Target, the protease stability complex PrcB-like protein from Planifilum: MEDKRREPAPFQLITRDEEKKLPSPVVRWIASAKAKRGTHLFTYDDRQYLLITAGVRPNPGYRLTLSQIRSGKQGWEIVVKESGPQPGKVYPQVLFVPYLLGEVRKTVKVIEEGTGKPFGADRDPDAPLQ

Starting binder, a nanobody (both chains numbered sequentially): QVQLVESGGGLVQAGGTLKLSCAASGSISSFDLMAWYRQAPGKQRELVASIDIDGGTDYADSVKGRFTISKDNAENTLYLRMNSLKPEDTAVYYCKAEQYGEYNDILYWGQGTQVTVSS

Structure prediction before any mutation:
Amino acid sequence: MEDKRREPAPFQLITRDEEKKLPSPVVRWIASAKAKRGTHLFTYDDRQYLLITAGVRPNPGYRLTLSQIRSGKQGWEIVVKESGPQPGKVYPQVLFVPYLLGEVRKTVKVIEEGTGKPFGADRDPDAPLQ
Amino acid sequence: QVQLVESGGGLVQAGGTLKLSCAASGSISSFDLMAWYRQAPGKQRELVASIDIDGGTDYADSVKGRFTISKDNAENTLYLRMNSLKPEDTAVYYCKAEQYGEYNDILYWGQGTQVTVSS
Repeated sequence: MEDKRREPAPFQLITRDEEKKLPSPVVRWIASAKAKRGTHLFTYDDRQYLLITAGVRPNPGYRLTLSQIRSGKQGWEIVVKESGPQPGKVYPQVLFVPYLLGEVRKTVKVIEEGTGKPFGADRDPDAPLQ
Repeated sequence: QVQLVESGGGLVQAGGTLKLSCAASGSISSFDLMAWYRQAPGKQRELVASIDIDGGTDYADSVKGRFTISKDNAENTLYLRMNSLKPEDTAVYYCKAEQYGEYNDILYWGQGTQVTVSS
């Protein structure tokens, strides 16, 4: 598969090591936004960053995973899945913030796997109050 | 699981000095960030100062030049030295620690220590 073409990927995950090297305004934005469940966009120095966060969860049994990046009729979609704690498994009582960070180079929508709805479109009525 | 316990708060007159401590129940050498936050009555909790794993520090503008954050990895303790205290510094002060995973953060909070600055 050699025609990777010159077009950039519509969404490129940023690793934790890369995140540490981002400009200070971007790092501060991530810190301010990651606890607020949903999707967040921030533009700095002509680059656009996308933060997809589950928000603050009560244990490490929650995961947020990137399932697929796909092209549809209305543009690119980033499909994500949030998984909860396994029944019967015991987890440490620590605050946990699952999130994905990336650079977007095209217009994208973030879609919840299974439901097809925009991720974070509905307020989670069971979300812990801080 | 790490617990954080703050101490050193109390009542002090304006212009005074206090030193807060945050003792961790485990090693702090692996925390990616430690910080002091404060919350005054009727206000949102705000960042006061932070120190990263490499010893880099950051301060809120309102405390710059008066407060100093430091840590002692051998004693597993975070400190906040507060000089030239003002009534506006009156708040509950909280210790926070963060550990970074690839796609998640783990957050630890202390229960807080009261600082009251009388005029």

All structures and outcomes here are computed predictions, untested by experiment.

## Mutant 1

Q: Could D32E in CDR1 and D105L in CDR3 give the binder a tighter hold on the target?

A: No, the predicted hold is far looser. Binder Asp105 forms salt bridges with target Arg16 and Lys34, which leucine cannot make, while binder Asp32 has no steady contact. The mutant cannot be placed reliably on the target, and neither substitution can be blamed alone.

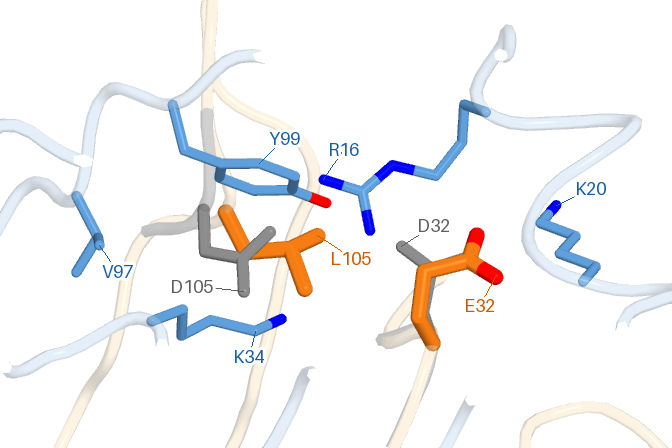
D105L and D32E, laid onto the parent's pose near target Arg16, Lys20 and Lys34, with old side chains gray, new ones orange and target residues blue. These views use one predicted model apiece and draw its polar contacts as dashes; the text goes by what most predictions agree on, which may be fewer bonds.

## Mutant 2

Q: Is binding preserved, improved or reduced following G101R and Y103Q in CDR3?

A: Predicted binding is greatly reduced. Binder Gly101 hydrogen-bonds through its backbone to target Arg16, and binder Tyr103 rests against target Leu100. No dependable binding mode remains. Arginine may repel Arg16, and glutamine may replace the ring's packing poorly.

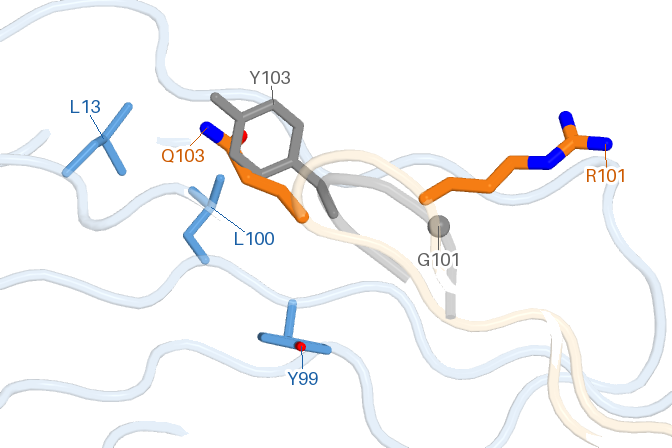
Y103Q and G101R, with target Leu13, Tyr99 and Leu100.

## Mutant 3

Q: What is the impact of Y100E, Y103D and D105Y, all in CDR3, on binding strength?

A: Modelled binding strength decreases sharply. The binder gives up two rings, which lie against target Arg16 and Leu100, along with both salt bridges of its Asp105. Any of these losses could matter, and the new complex is too uncertain to interpret.

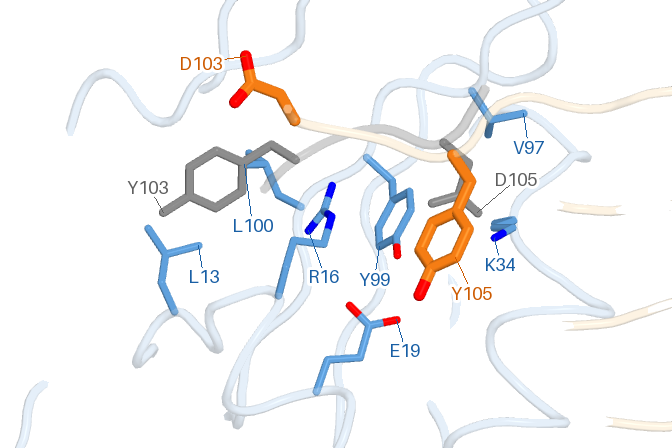
D105Y and Y103D, with target Arg16, Lys34 and Leu100.

## Mutant 4

Q: Can Y100N and D105N be regarded as beneficial for engagement of the target?

A: No, they are predicted to be highly detrimental, leaving no trustworthy pose. Binder Asn105 keeps aspartate's size but lacks the charge that pairs with target Arg16 and Lys34. Binder Asn100 also has no ring to lay against Arg16, so lost charge is only one possible cause.

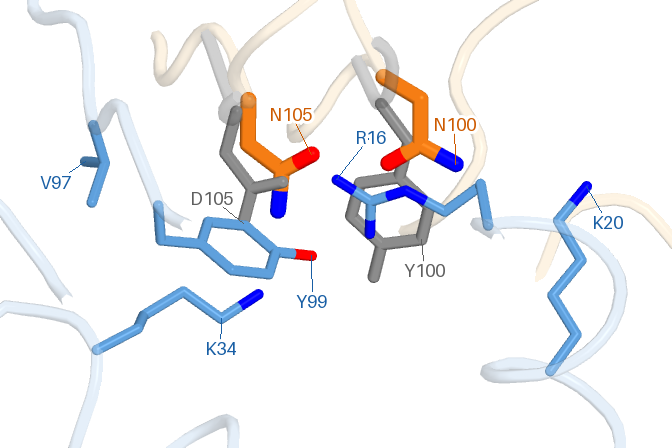
D105N and Y100N, laid onto the parent's pose near target Arg16, Lys20 and Lys34.

## Mutant 5

Q: Are Y100E, N104W and D105M likely to strengthen binding?

A: No, they are expected to weaken it greatly. In CDR3, binder Asn104 touches target Phe96, where tryptophan may be too bulky. The other substitutions again remove the binder's Tyr100 ring and Asp105 charge, and without a reliable structure the causes stay unresolved.

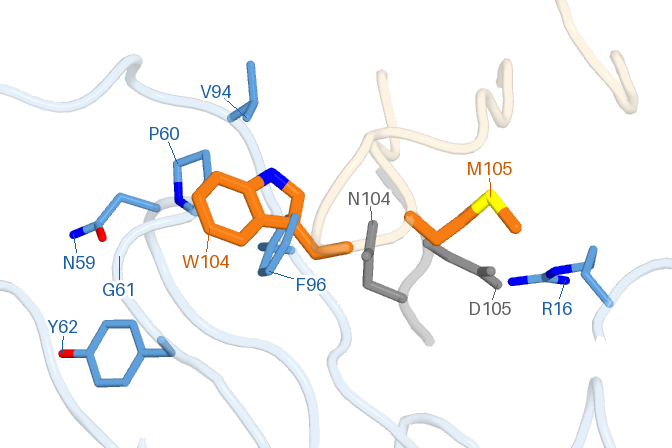
N104W and D105M, laid onto the parent's pose near target Arg16, Val94 and Phe96.

## Mutant 6

Q: Could G101E, Y103T and D105E tighten the binder's hold?

A: No, the computed hold is much looser, with no convincing placement. Glutamate retains the negative charge facing target Arg16 and Lys34, yet that is not enough here. Its extra length, or the loss of the binder's flexible Gly101 or aromatic Tyr103, may be responsible.

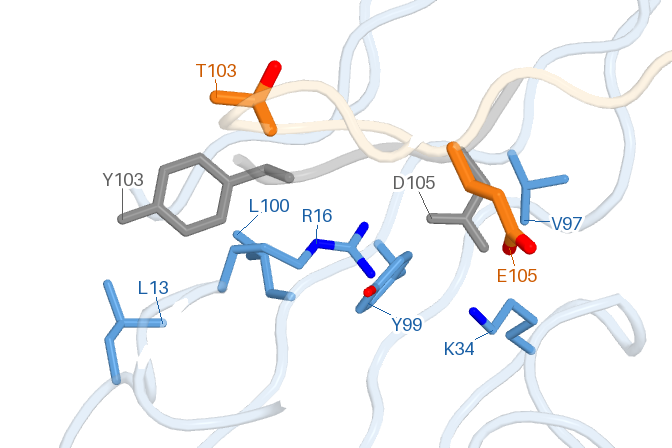
Y103T and D105E, laid onto the parent's pose near target Arg16, Lys34 and Leu100.

## Mutant 7

Q: Is binding preserved, improved or reduced following D105S?

A: Predicted binding is improved. Binder Ser105 trades two salt bridges for a hydrogen bond to target Lys34, still packing against it and pairing backbones with target Val97. Target Arg16 now bonds to the backbone of binder Tyr100 instead of Gly101 and Asn104. A small polar side chain apparently suits this site without needing a charge. This mutant becomes the parent sequence.

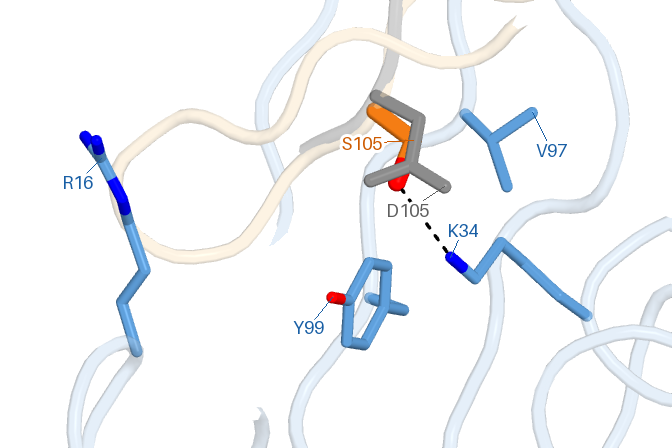
D105S, with target Arg16, Lys34, Val97 and Tyr99.

## Mutant 8

Q: What is the impact of L33Y in CDR1 and I106V in CDR3 on binding strength?

A: Computed binding strength increases. Binder Leu33 has no lasting contact, whereas tyrosine reaches Val27 and Ala31 on a target helix. Binder Val106 keeps isoleucine's contacts with target Val94 and Phe96, and binder Ser105 gains a hydrogen bond to target Tyr99. The added helix packing is a plausible cause, though not isolated. Both substitutions enter the parent sequence.

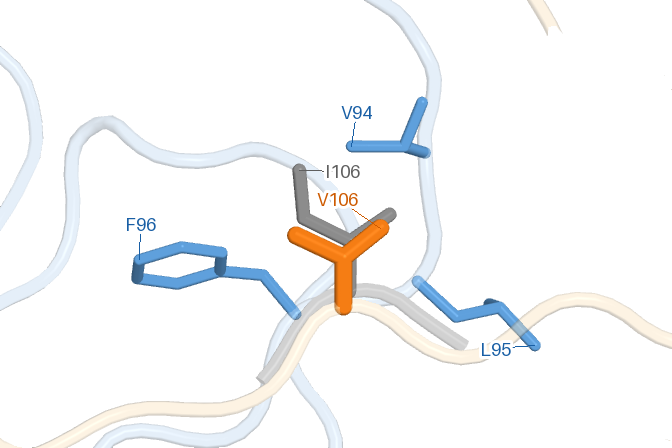
I106V, with target Val94, Leu95 and Phe96.

## Mutant 9

Q: Can D58N in CDR2, with K96R and Y103S in CDR3, be regarded as beneficial?

A: No, the combination is strongly detrimental in the prediction. Binder Ser103 keeps the backbone bond to target Tyr99 but loses the ring's packing on target Leu13 and Leu100. Binder Asn58 exchanges a salt bridge with target Arg28 for a hydrogen bond. A new bond from binder Arg96 to the backbone of target Ala31 seemingly cannot compensate.

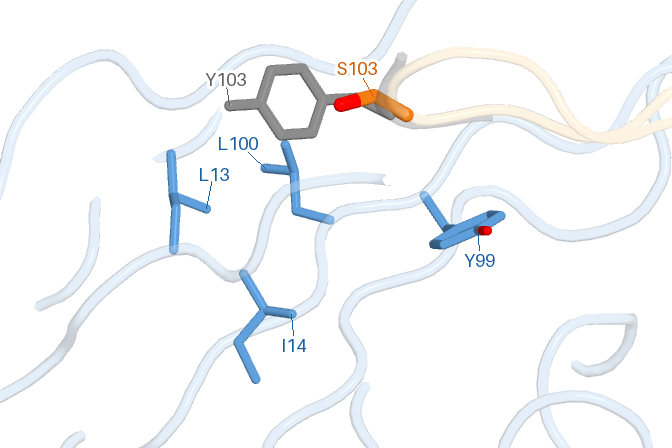
Y103S, with target Leu13, Tyr99 and Leu100.

## Mutant 10

Q: Are D32S in CDR1, with Y100I and L107V in CDR3, likely to strengthen binding?

A: No, they are predicted to weaken it. In the parent sequence, binder Asp32 forms a salt bridge with target Lys20 and binder Tyr100 leans on it, and both contacts vanish. Binder Val107 keeps its backbone bond to target Leu95 but no longer reaches target Val97, probably because valine is shorter.

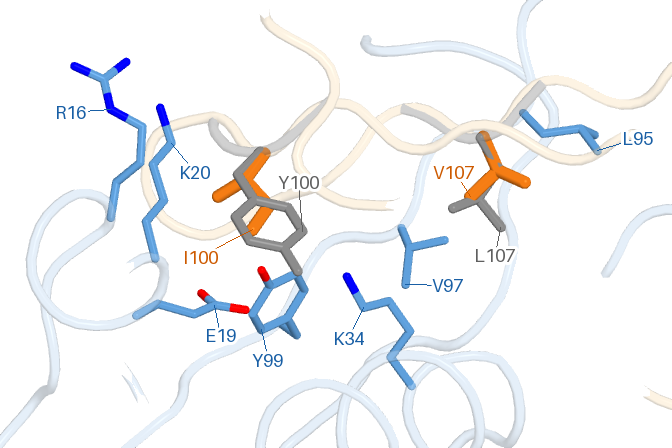
Y100I and L107V, with target Arg16, Glu19, Lys20, Leu95 and Val97.

## Mutant 11

Q: Could Y103V give the binder a tighter hold?

A: No, the modelled hold is far looser, and no credible pose emerges. This substitution isolates binder Tyr103, which covers target Leu13 and Leu100 and pairs backbones with target Tyr99. Valine is hydrophobic and suits strands, so the loss suggests that this patch needs the ring's reach and breadth.

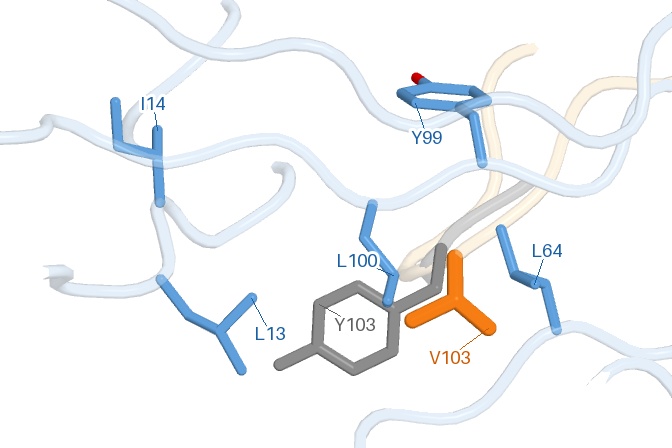
Y103V, with target Leu13, Tyr99 and Leu100.

## Mutant 12

Q: Is binding preserved, improved or reduced following D52T and G56S in CDR2 and Y100G in CDR3?

A: Expected binding is improved. Binder Asp52 only grazes target Ser24, while threonine settles against target Val27. Binder Ser56 adds a hydrogen bond to target Arg28. Binder Gly100 gives up packing on target Arg16, Glu19 and Lys20 for a backbone bond to Arg16, and binder Asp32 moves its salt bridge from Lys20 to Arg16. The gain may come from either loop. All three substitutions join the parent sequence.

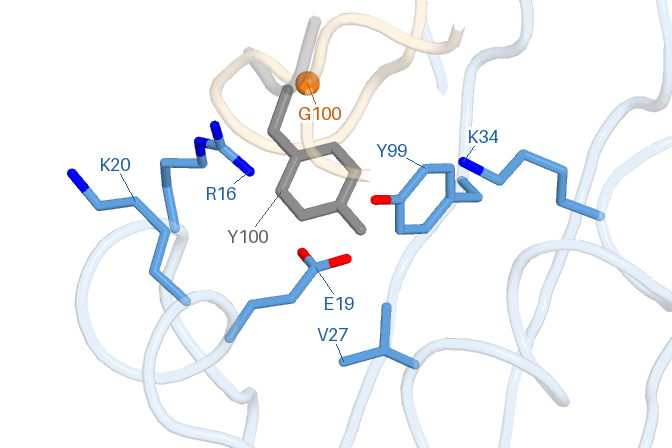
Y100G, with target Arg16, Glu19 and Lys20.

## Mutant 13

Q: How do I53R in CDR2, with E98D and V106I in CDR3, affect binding strength?

A: Predicted binding strength increases. Binder Arg53 reaches target Lys20, where isoleucine has no steady contact, although it also nears the like charge of target Arg16. Binder Asp98 keeps the salt bridge to target Lys34 and packs there instead of on Ala31. Binder Ile106 still touches target Phe96, and binder Thr52 gains a hydrogen bond to target Ser24. These mixed changes reveal no single cause. The parent sequence takes all three substitutions.

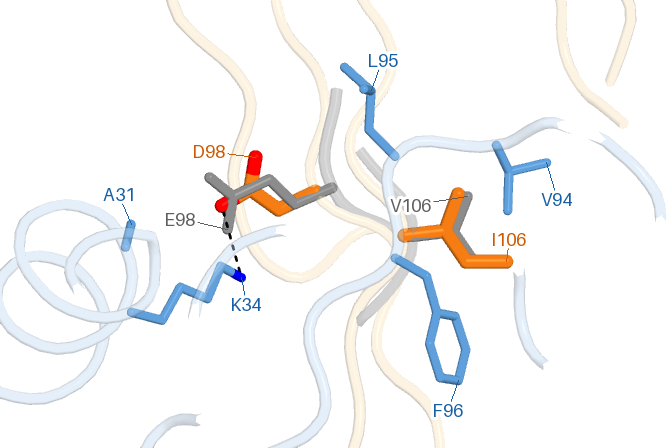
E98D and V106I, with target Ala31, Lys34 and Phe96.

## Mutant 14

Q: Can Y33F, R53G and I106D be regarded as beneficial for engagement?

A: No, they are computed to be severely detrimental, and the binder's placement becomes uncertain. Aspartate puts a charge where binder Ile106 meets the nonpolar ring of target Phe96, a likely penalty. Losing the binder's Tyr33 hydroxyl, or its Arg53 contact with target Lys20, may contribute.

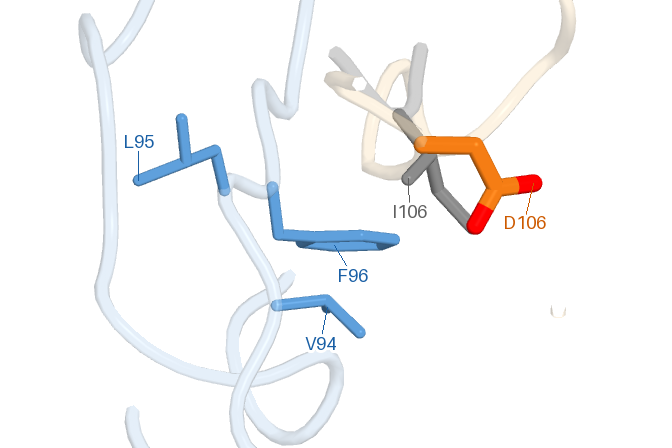
I106D, laid onto the parent's pose near target Val94, Leu95 and Phe96.

## Mutant 15

Q: Is N104D likely to strengthen binding?

A: No, it is predicted to be about neutral. Binder Asp104 lies against target Phe96 as asparagine does, suggesting that their shared shape matters more here than charge. The parent sequence keeps Asn104.

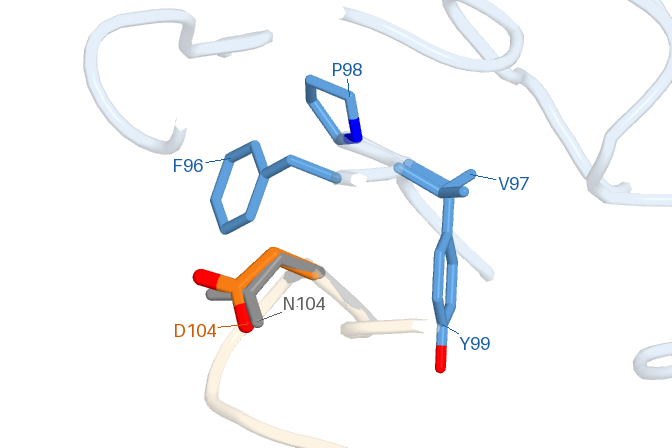
N104D, with target Phe96, Val97, Pro98 and Tyr99.

## Mutant 16

Q: Could T52I and D54S in CDR2, with N104A in CDR3, tighten the hold?

A: No, the predicted hold is looser. Binder Thr52 and Asp54 both hydrogen-bond to target Ser24. Isoleucine keeps the packing but has no hydroxyl, and the new serine makes only glancing contact. Binder Ala104 still meets target Phe96, so the two lost bonds are the likelier explanation.

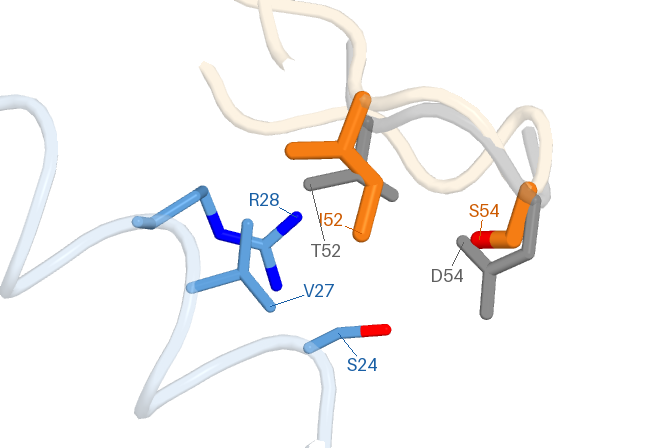
T52I and D54S, with target Ser24, Val27 and Arg28.

## Mutant 17

Q: Is binding preserved, improved or reduced following Y33I, D54Y and S105A?

A: Modelled binding is roughly preserved. Binder Ile33 maintains packing on target Arg28 and Ala31. Binder Ala105 loses the hydrogen bond to target Lys34 but still fits against it. Binder Tyr54 bonds to the backbone of target Lys20, while target Ser24 bonds to binder Ser56 in place of positions 52 and 54. Gains and losses appear to balance, and the parent sequence stays unchanged.

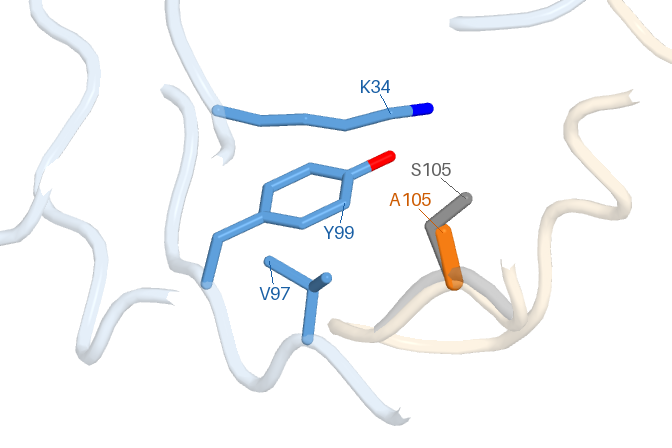
S105A, with target Lys34, Val97 and Tyr99.

## Mutant 18

Q: What is the impact of Y33E and S105R on binding strength?

A: Expected binding strength decreases steeply, and no well-defined complex results. Arginine at binder position 105 would bring bulk and positive charge beside target Lys34. Glutamate at binder position 33 may also suit the nonpolar target Ala31 poorly. Either could explain the loss.

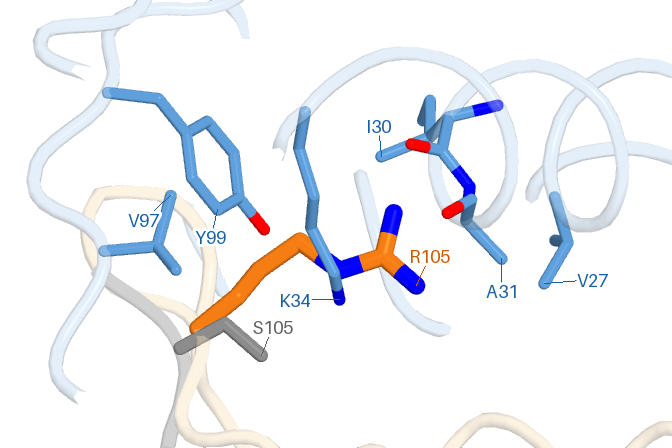
S105R, laid onto the parent's pose near target Ala31, Lys34, Val97 and Tyr99.

## What the predictions favor

The best design is mutant 13, predicted to bind far better than the start and carrying L33Y, D52T, I53R, G56S, E98D, Y100G and D105S: QVQLVESGGGLVQAGGTLKLSCAASGSISSFDYMAWYRQAPGKQRELVASITRDGSTDYADSVKGRFTISKDNAENTLYLRMNSLKPEDTAVYYCKADQGGEYNSILYWGQGTQVTVSS

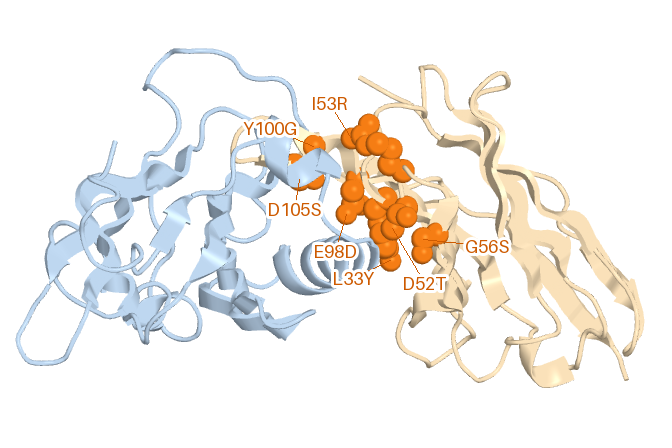
The final complex, with the target pale blue, the binder pale orange and side chains that differ from the start as orange spheres.

The predictions favor a CDR3 that runs along a target strand, with binder positions 103, 105 and 107 pairing backbones with target Tyr99, Val97 and Leu95. Single substitutions support tyrosine at binder position 103 and serine at 105, and allow asparagine or aspartate at 104. Combined substitutions suggest that alanine also fits at 105, with isoleucine or valine at 106 and leucine at 107.

Against the target's helices, the favored binder has a sizeable packing residue at 33, hydrogen-bonding side chains at 52, 54 and 56, and acids at 32, 58 and 98 facing target Arg16, Arg28 and Lys34. Binder position 100 can do without a ring. These preferences are less certain, since none is tested alone.

The predictions argue most clearly against shrinking binder Tyr103. More tentatively, they disfavor long or bulky side chains at 105, a charge at 106, a shorter side chain at 107, and leaving target Ser24 without a hydrogen-bond partner.